Scientist: Our target is an invasion associated locus B family protein. Where does the 64-residue minibinder sit on it?

Target sequence: MFARKFAPALVFVAFGAGIAHAEVPVRIDQFDHWGAYSYKSGDSVSCYVLSRPVSQQPATVDHGDNFFIVSRLSPGDKLVPEAAMGYDLKDGAQMTAAVGDKTFPMFTKDRHGWVRDETQEPSMISAMKGGAQLELQATSKRGTATSYSYSLSGITAALKRIETCR

Starting binder sequence: MNKFSEFQLKRLKLKFFIAMELGSDDYADYLKDLLSKAGYDVSTLSPDMSAEEIDEFFEELAKQ

The two are predicted to dock like this:
Amino acid sequence: MFARKFAPALVFVAFGAGIAHAEVPVRIDQFDHWGAYSYKSGDSVSCYVLSRPVSQQPATVDHGDNFFIVSRLSPGDKLVPEAAMGYDLKDGAQMTAAVGDKTFPMFTKDRHGWVRDETQEPSMISAMKGGAQLELQATSKRGTATSYSYSLSGITAALKRIETCR
Amino acid sequence: MNKFSEFQLKRLKLKFFIAMELGSDDYADYLKDLLSKAGYDVSTLSPDMSAEEIDEFFEELAKQ
């Protein structure tokens, strides 16, 4: 019998690179600033692409964990763009996403934002595929104006990758 | 209390998996708080659970 008992730290250590777990979602691939992911839930497969901001303003505050998601819950479902913030948003405050000269007002609740007019979601996704950066503007619950820049480099490839997510 | 629809629960599960992928304990705790405020028992939900255990947790919530 080996001194495996001293290795409890080994089993749970920094090697959390996912080789020792049955973790879902599975990262399919990384396309520059956008990761593509899938997970199986019951009889369906959900897929999404995910990025974190390349810049956050004001630089002097703790923004928490912020990210932007484009997801579909099942094959054939629409793609849903969504912002996730590391803080509570101000009730009634407007969040806006801009790609180039196109602007998309966002509905907000708690820490999340979605395209206010859901019929414009395909237009936002098309703009993201054709643009270099997405600029997000928000207001925290305390009234702090915040802004985020997301690189769109890789999003077209990431979105194409999840089209084959079966 | 305002229970979530089946569609909303599926989206919350997806976001919980994202919290695990990002290693964001704060986001995971926020999602648990949302579920708790809606009246769900979240005492067993943890980012240390397997994906299968998390699937089962959310399936049990949907039965309410």

Colleague: It lies across a face of strands and their adjoining loops. Binder helix 1 covers the target's Tyr48, Leu50, Phe67 and Ile69, while helix 2 meets the loop around target Arg111. All structures and binding effects here come from computational prediction, not from experiment.

Scientist: The starting design is the current lead. What do I18Q and Y27F do to it?

Colleague: Predicted binding is weaker. Binder Ile18 fills that hydrophobic patch, and Tyr27 touches target Phe67 and hydrogen-bonds to His112. The variant cannot be placed reliably. Burying a polar amide or losing the hydroxyl could be responsible.

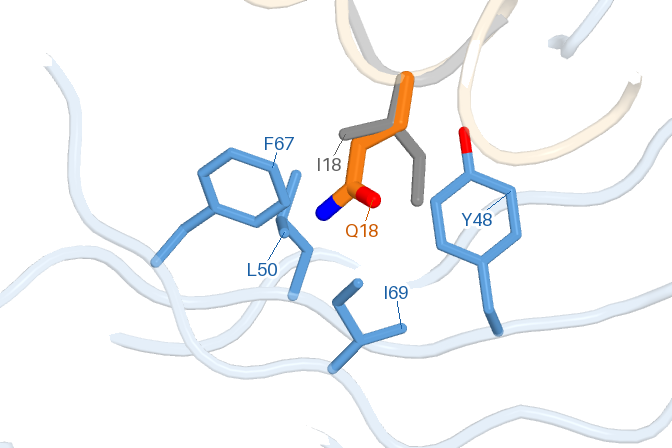
I18Q is overlaid on the earlier pose, with the old side chain gray, the new one orange, and target Tyr48, Leu50, Phe67 and Ile69 blue. Only one of the repeated predictions is pictured each time, with dashes for its possible hydrogen bonds; a bond that most other predictions lack is treated as absent in the text.

Scientist: What about K10V with K15R, in helix 1?

Colleague: That is a poorer predicted binder. Binder Lys10 rests against target Leu73, while Lys15 pairs with target Glu82 and touches His112. Arginine keeps the charge and valine generally suits helices less, but the pose is too uncertain to reveal a cause.

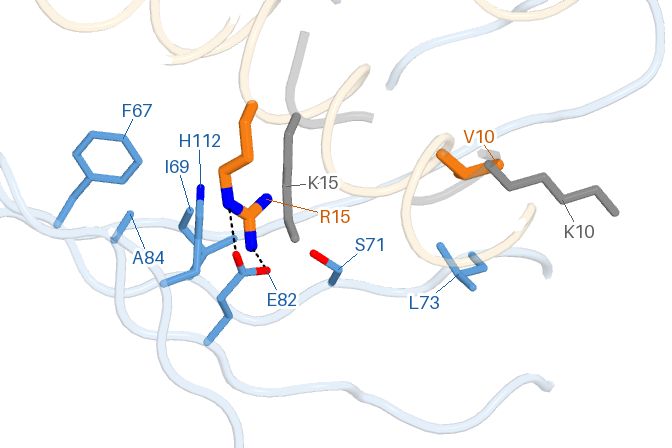
K15R and K10V are shown with target Leu73, Glu82 and His112.

Scientist: And K13Q alone?

Colleague: Predicted affinity increases greatly, making this the current lead. Binder residue 13 trades a hydrogen bond to target Ser41 for packing against Tyr39, and Asp55 in helix 3 gains a hydrogen bond to the target's Gly42 backbone. Removing a positive charge near target Lys40 may help both helices settle.

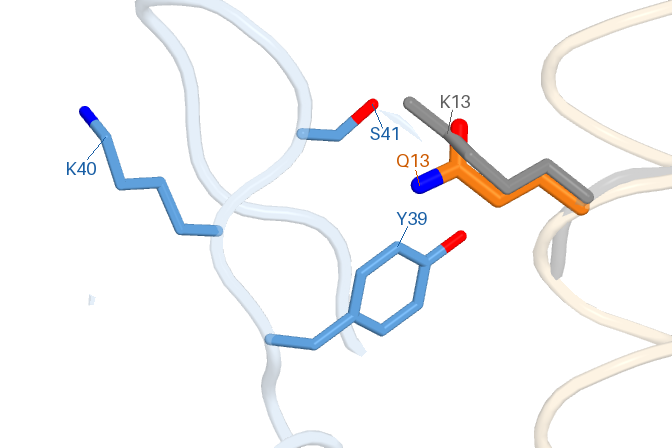
K13Q appears beside target Tyr39, Lys40 and Ser41.

Scientist: How does the step with L14Y and Y30F go?

Colleague: Predicted binding is much weaker, with no dependable placement. Binder Leu14 nestles against target Tyr39 and Tyr48, where tyrosine may be too bulky. In helix 2, Tyr30 hydrogen-bonds to the target's Arg111 backbone, and phenylalanine lacks its hydroxyl. Either could matter.

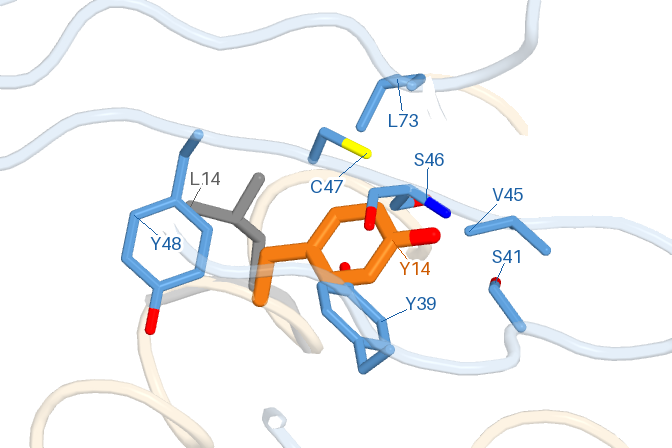
L14Y is overlaid on the earlier pose near target Tyr39, Tyr48 and Leu73.

Scientist: What happens with L14M and E59Q?

Colleague: Predicted binding is improved, and both substitutions enter the current lead. Binder Met14 still touches target Tyr39 and Tyr48 but also reaches Ile69 and Ser71, suggesting that a flexible, unbranched chain fits well. Binder Lys10 and Gln13 gain hydrogen bonds too. Gln59 lies against target Gly42 as the glutamate did, though its share cannot be separated.

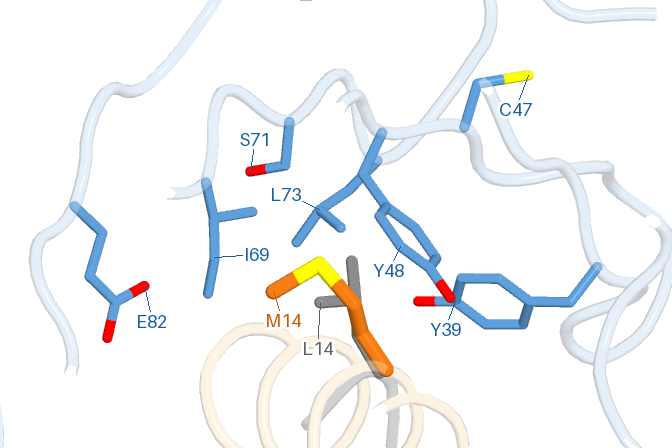
L14M is shown among target Tyr39, Tyr48, Ile69 and Ser71.

Scientist: And S50R with D55S?

Colleague: Predicted affinity decreases. Binder loop residue 50 has no lasting target contact in either form. Asp55 forms a salt bridge with target Lys40, touches Ser41 and bonds to the Gly42 backbone, whereas serine only grazes Val24 and Lys40. Its shorter reach probably loosens helix 3.

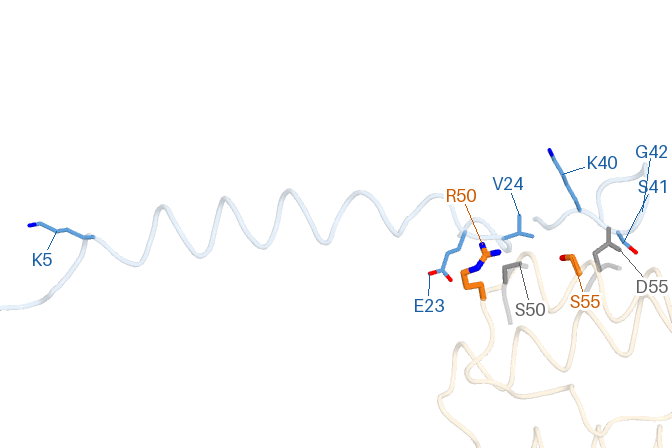
D55S and S50R are shown with target Val24, Lys40, Ser41 and Gly42.

Scientist: What comes of F17A and E21P?

Colleague: A far poorer predicted binder, whose position is unresolved. Binder Phe17 lies against target Pro25 and Tyr39, and Glu21 against target Tyr37. Alanine removes the aromatic surface, and proline may distort helix 1.

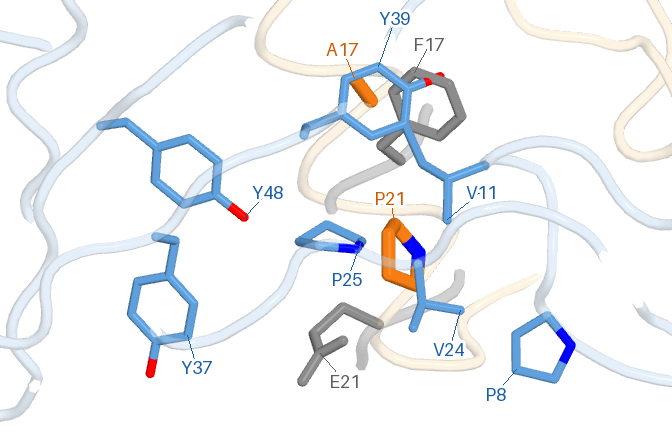
E21P and F17A appear with target Pro25, Tyr37 and Tyr39.

Scientist: How about I18S with D48V?

Colleague: Predicted binding is sharply reduced, and no trustworthy pose emerges. Binder Asp48, in a loop, has no consistent target contact, so suspicion falls on losing Ile18. Serine, like glutamine earlier, offers a polar group to a hydrophobic patch, although neither substitution occurs alone.

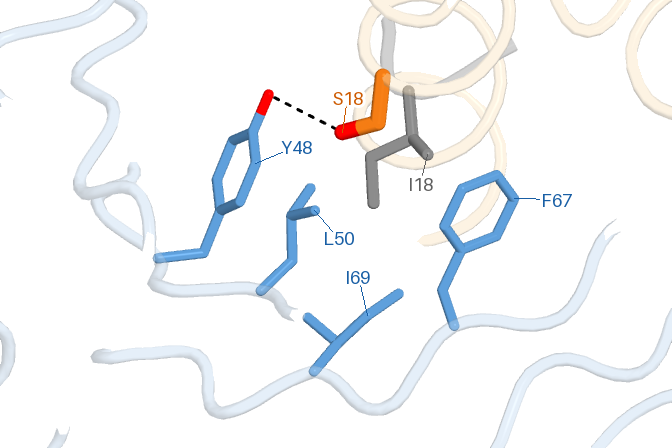
I18S faces target Tyr48, Leu50, Phe67 and Ile69.

Scientist: And D25W with D55P?

Colleague: Predicted affinity decreases steeply, again without a clear placement. Binder Asp25 in helix 2 has no regular partner on the target. Proline removes the Asp55 side chain that holds target Lys40 and Gly42 and may bend helix 3, but the tryptophan could also contribute.

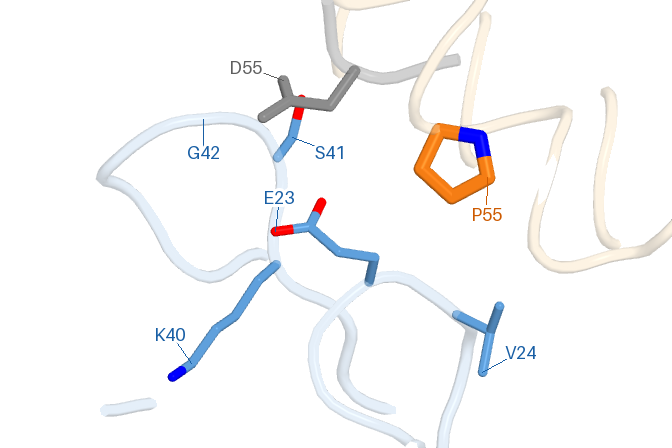
D55P is shown near target Lys40, Ser41 and Gly42.

Scientist: What do K15L and L22F do?

Colleague: Predicted binding is stronger, and this becomes the current lead. Binder Phe22 keeps the leucine's contacts with target Arg52 and Phe67 and adds Leu50. Leu15 gives up the salt bridge to target Glu82 but stays against His112. Binder Arg11 gains target Trp114 while losing its bond to Ser71. In helix 2, Tyr30 takes over hydrogen bonding to target His112 from Tyr27, which also leaves target Phe67. Broader nonpolar packing plausibly outweighs the losses, with credit going to the pair.

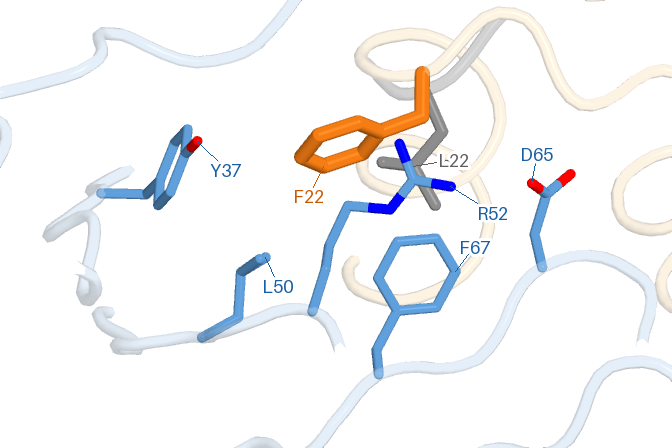
L22F sits by target Leu50, Arg52 and Phe67.

Scientist: What about E52Q and I54V, in helix 3?

Colleague: Predicted binding is essentially unchanged, so the current lead stays. Neither original residue engages the target steadily. Binder Gln52 merely brushes target His21 and Val24, Val54 stays clear, and some contacts shuffle elsewhere.

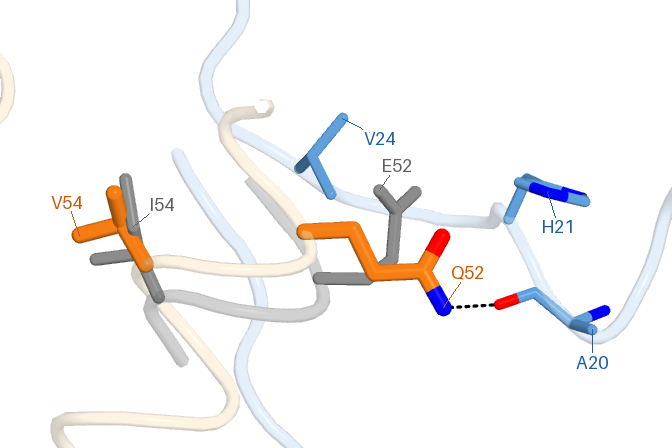
E52Q and I54V are shown with target Ala20, His21 and Val24.

Scientist: And the step with K10R and Y30R?

Colleague: It gives a much poorer predicted binder. Binder Arg10 exchanges hydrogen bonds to target Ser41 and Ser44 for ones to Leu73 and Ser74. Arg30 finds a salt bridge with target Asp88, but loses the tyrosine's hold on Asp110 and His112 and brings like charge beside Arg111. That repulsion and lost ring packing may dominate.

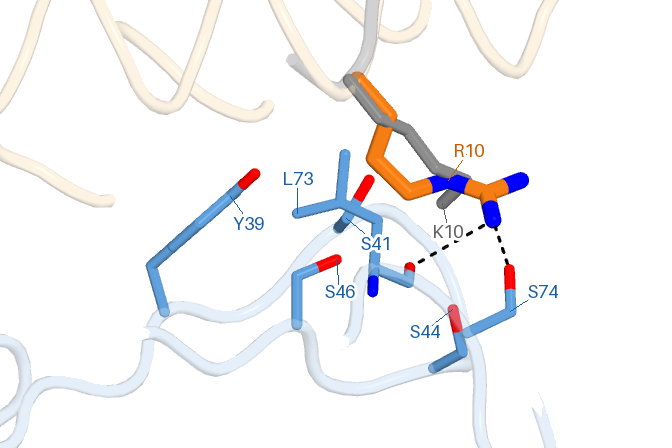
K10R appears with target Ser41, Ser44, Leu73 and Ser74.

Scientist: What does F7R do?

Colleague: It leaves predicted binding about level and is not kept. Either side chain at binder position 7 leans on target Leu73. Arginine adds a salt bridge to Asp77, perhaps too exposed to water to help.

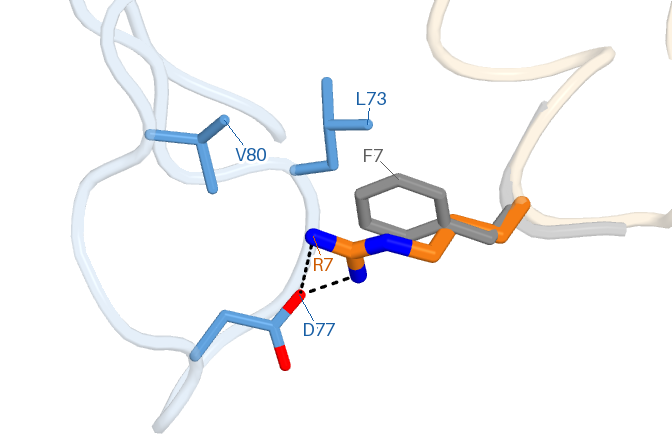
F7R is shown beside target Leu73, Asp77 and Val80.

Scientist: And I54V by itself?

Colleague: Predicted affinity holds roughly steady, and the current lead keeps Ile54. Neither side chain has a persistent target contact, and shifts elsewhere, such as binder Met14 moving from target Tyr39 to Leu73, bring no net benefit.

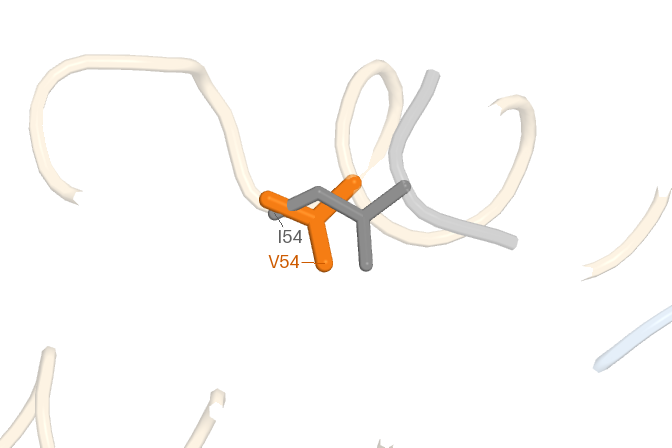
I54V is shown with no target residue near enough to draw.

Scientist: How does M14I fare?

Colleague: Predicted binding is greatly reduced. Binder Met14 spans target Tyr39, Tyr48, Ile69 and Ser71, while isoleucine retains only Tyr48. Binder Lys10 also loses its hydrogen bonds to target Tyr39, Ser41 and Ser44, though others form elsewhere. A shorter chain branching beside the backbone seems unable to fill this space.

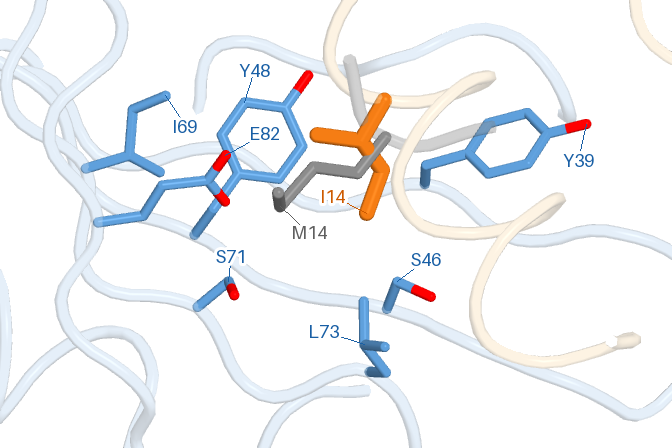
M14I lies among target Tyr39, Tyr48, Ile69 and Ser71.

Scientist: What about D55N?

Colleague: Predicted binding is about the same, so Asp55 stays. Binder Asn55 loses the salt bridge to target Lys40, yet touches Lys40 and Ser41 and keeps the Gly42 backbone bond. Alongside the serine and proline variants, this suggests that shape and hydrogen bonding matter more than charge.

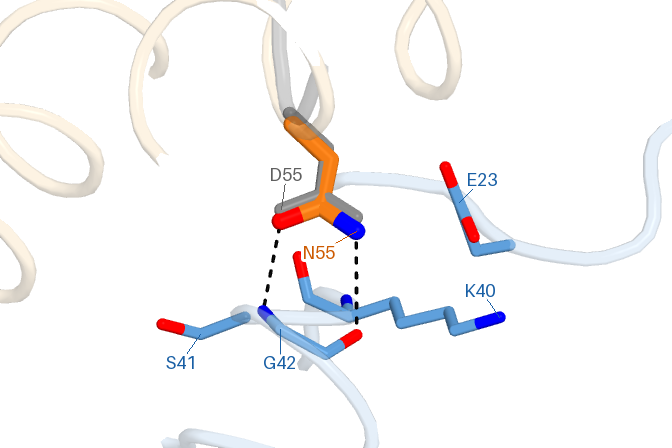
D55N appears beside target Lys40, Ser41 and Gly42.

Scientist: And F7Y?

Colleague: Predicted affinity is effectively unchanged, and the current lead stands. Binder Tyr7 rests on target Leu73 just as phenylalanine and arginine do, so several large side chains apparently serve.

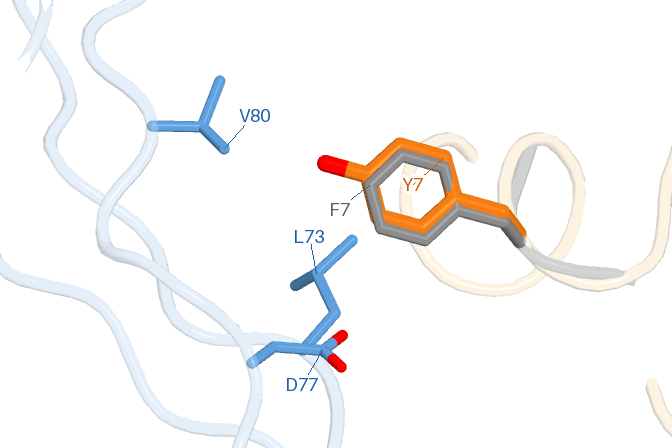
F7Y is shown with target Leu73, Asp77 and Val80.

Scientist: What happens with R11L?

Colleague: Predicted binding is weaker. Binder Leu11 preserves the packing against target Leu73 and Trp114 but cannot pair with Glu82. With binder Lys15 already replaced, that glutamate is probably left without a charged partner.

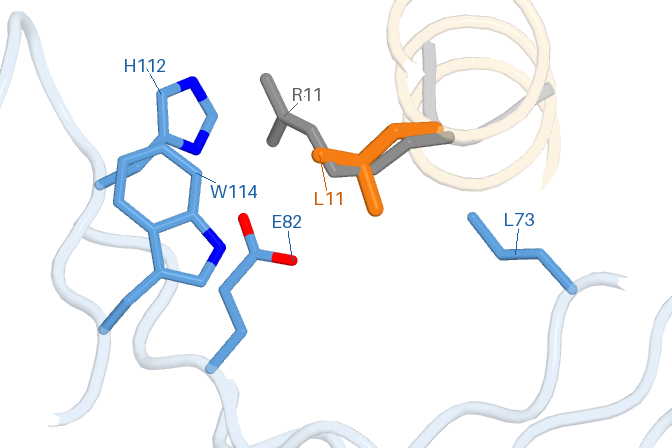
R11L sits near target Leu73, Glu82 and Trp114.

Scientist: And F22Y with Y30W?

Colleague: Predicted affinity decreases. Binder Tyr22 keeps its packing and adds a hydrogen bond to target Tyr37. Trp30 still covers target Asp110, Arg111 and His112 but loses the tyrosine's hydrogen bonds. That may be the cost, even though binder Tyr27 regains its bond to His112, but the pairing leaves it uncertain.

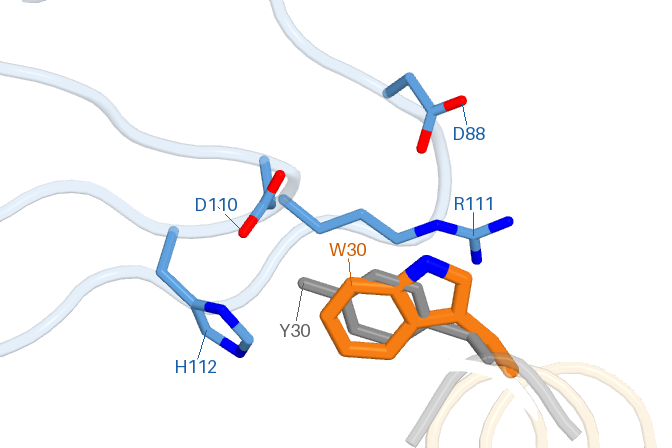
Y30W is shown against target Asp110, Arg111 and His112.

Scientist: Which design is best overall?

Colleague: The one carrying K13Q, L14M, K15L, L22F and E59Q. It is a far better predicted binder than the start, with a confidently modelled interface.

Final binder sequence: MNKFSEFQLKRLQMLFFIAMEFGSDDYADYLKDLLSKAGYDVSTLSPDMSAEEIDEFFQELAKQ

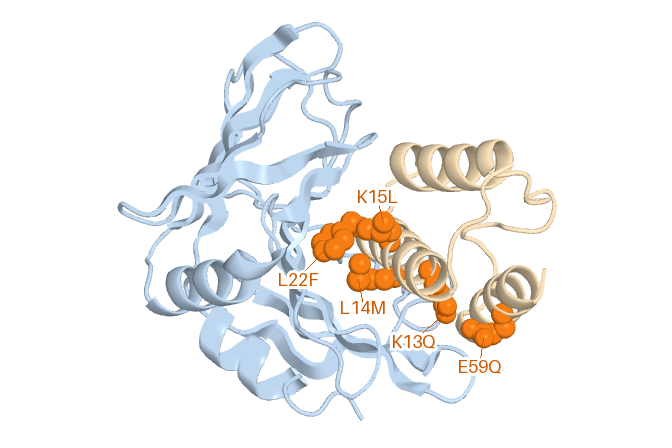
The whole final complex shows the target in pale blue and the binder in pale orange, with substituted side chains as orange spheres.

Scientist: So what does this target want from a binder?

Colleague: The predictions favor nonpolar packing from helix 1: flexible Met14 reaching target Tyr48 and Ile69, Ile18 on the central patch, and aromatic Phe17 and Phe22 on either side, the latter introduced along with Leu15. Around these, they favor neutral Gln13 by target Tyr39, positive Arg11 opposite target Glu82, and Tyr30 offering its ring and hydroxyl to target Arg111 and His112. Binder position 55 takes aspartate or asparagine to bond with target Gly42, while positions 7, 52 and 54 tolerate the substitutions tried.

They disfavor isoleucine at binder position 14 and losing the charge at 11. Less certainly, since the evidence comes from paired substitutions, they argue against polar residues at 18, tyrosine at 14, positive charge at 30, and proline within the contacting helices.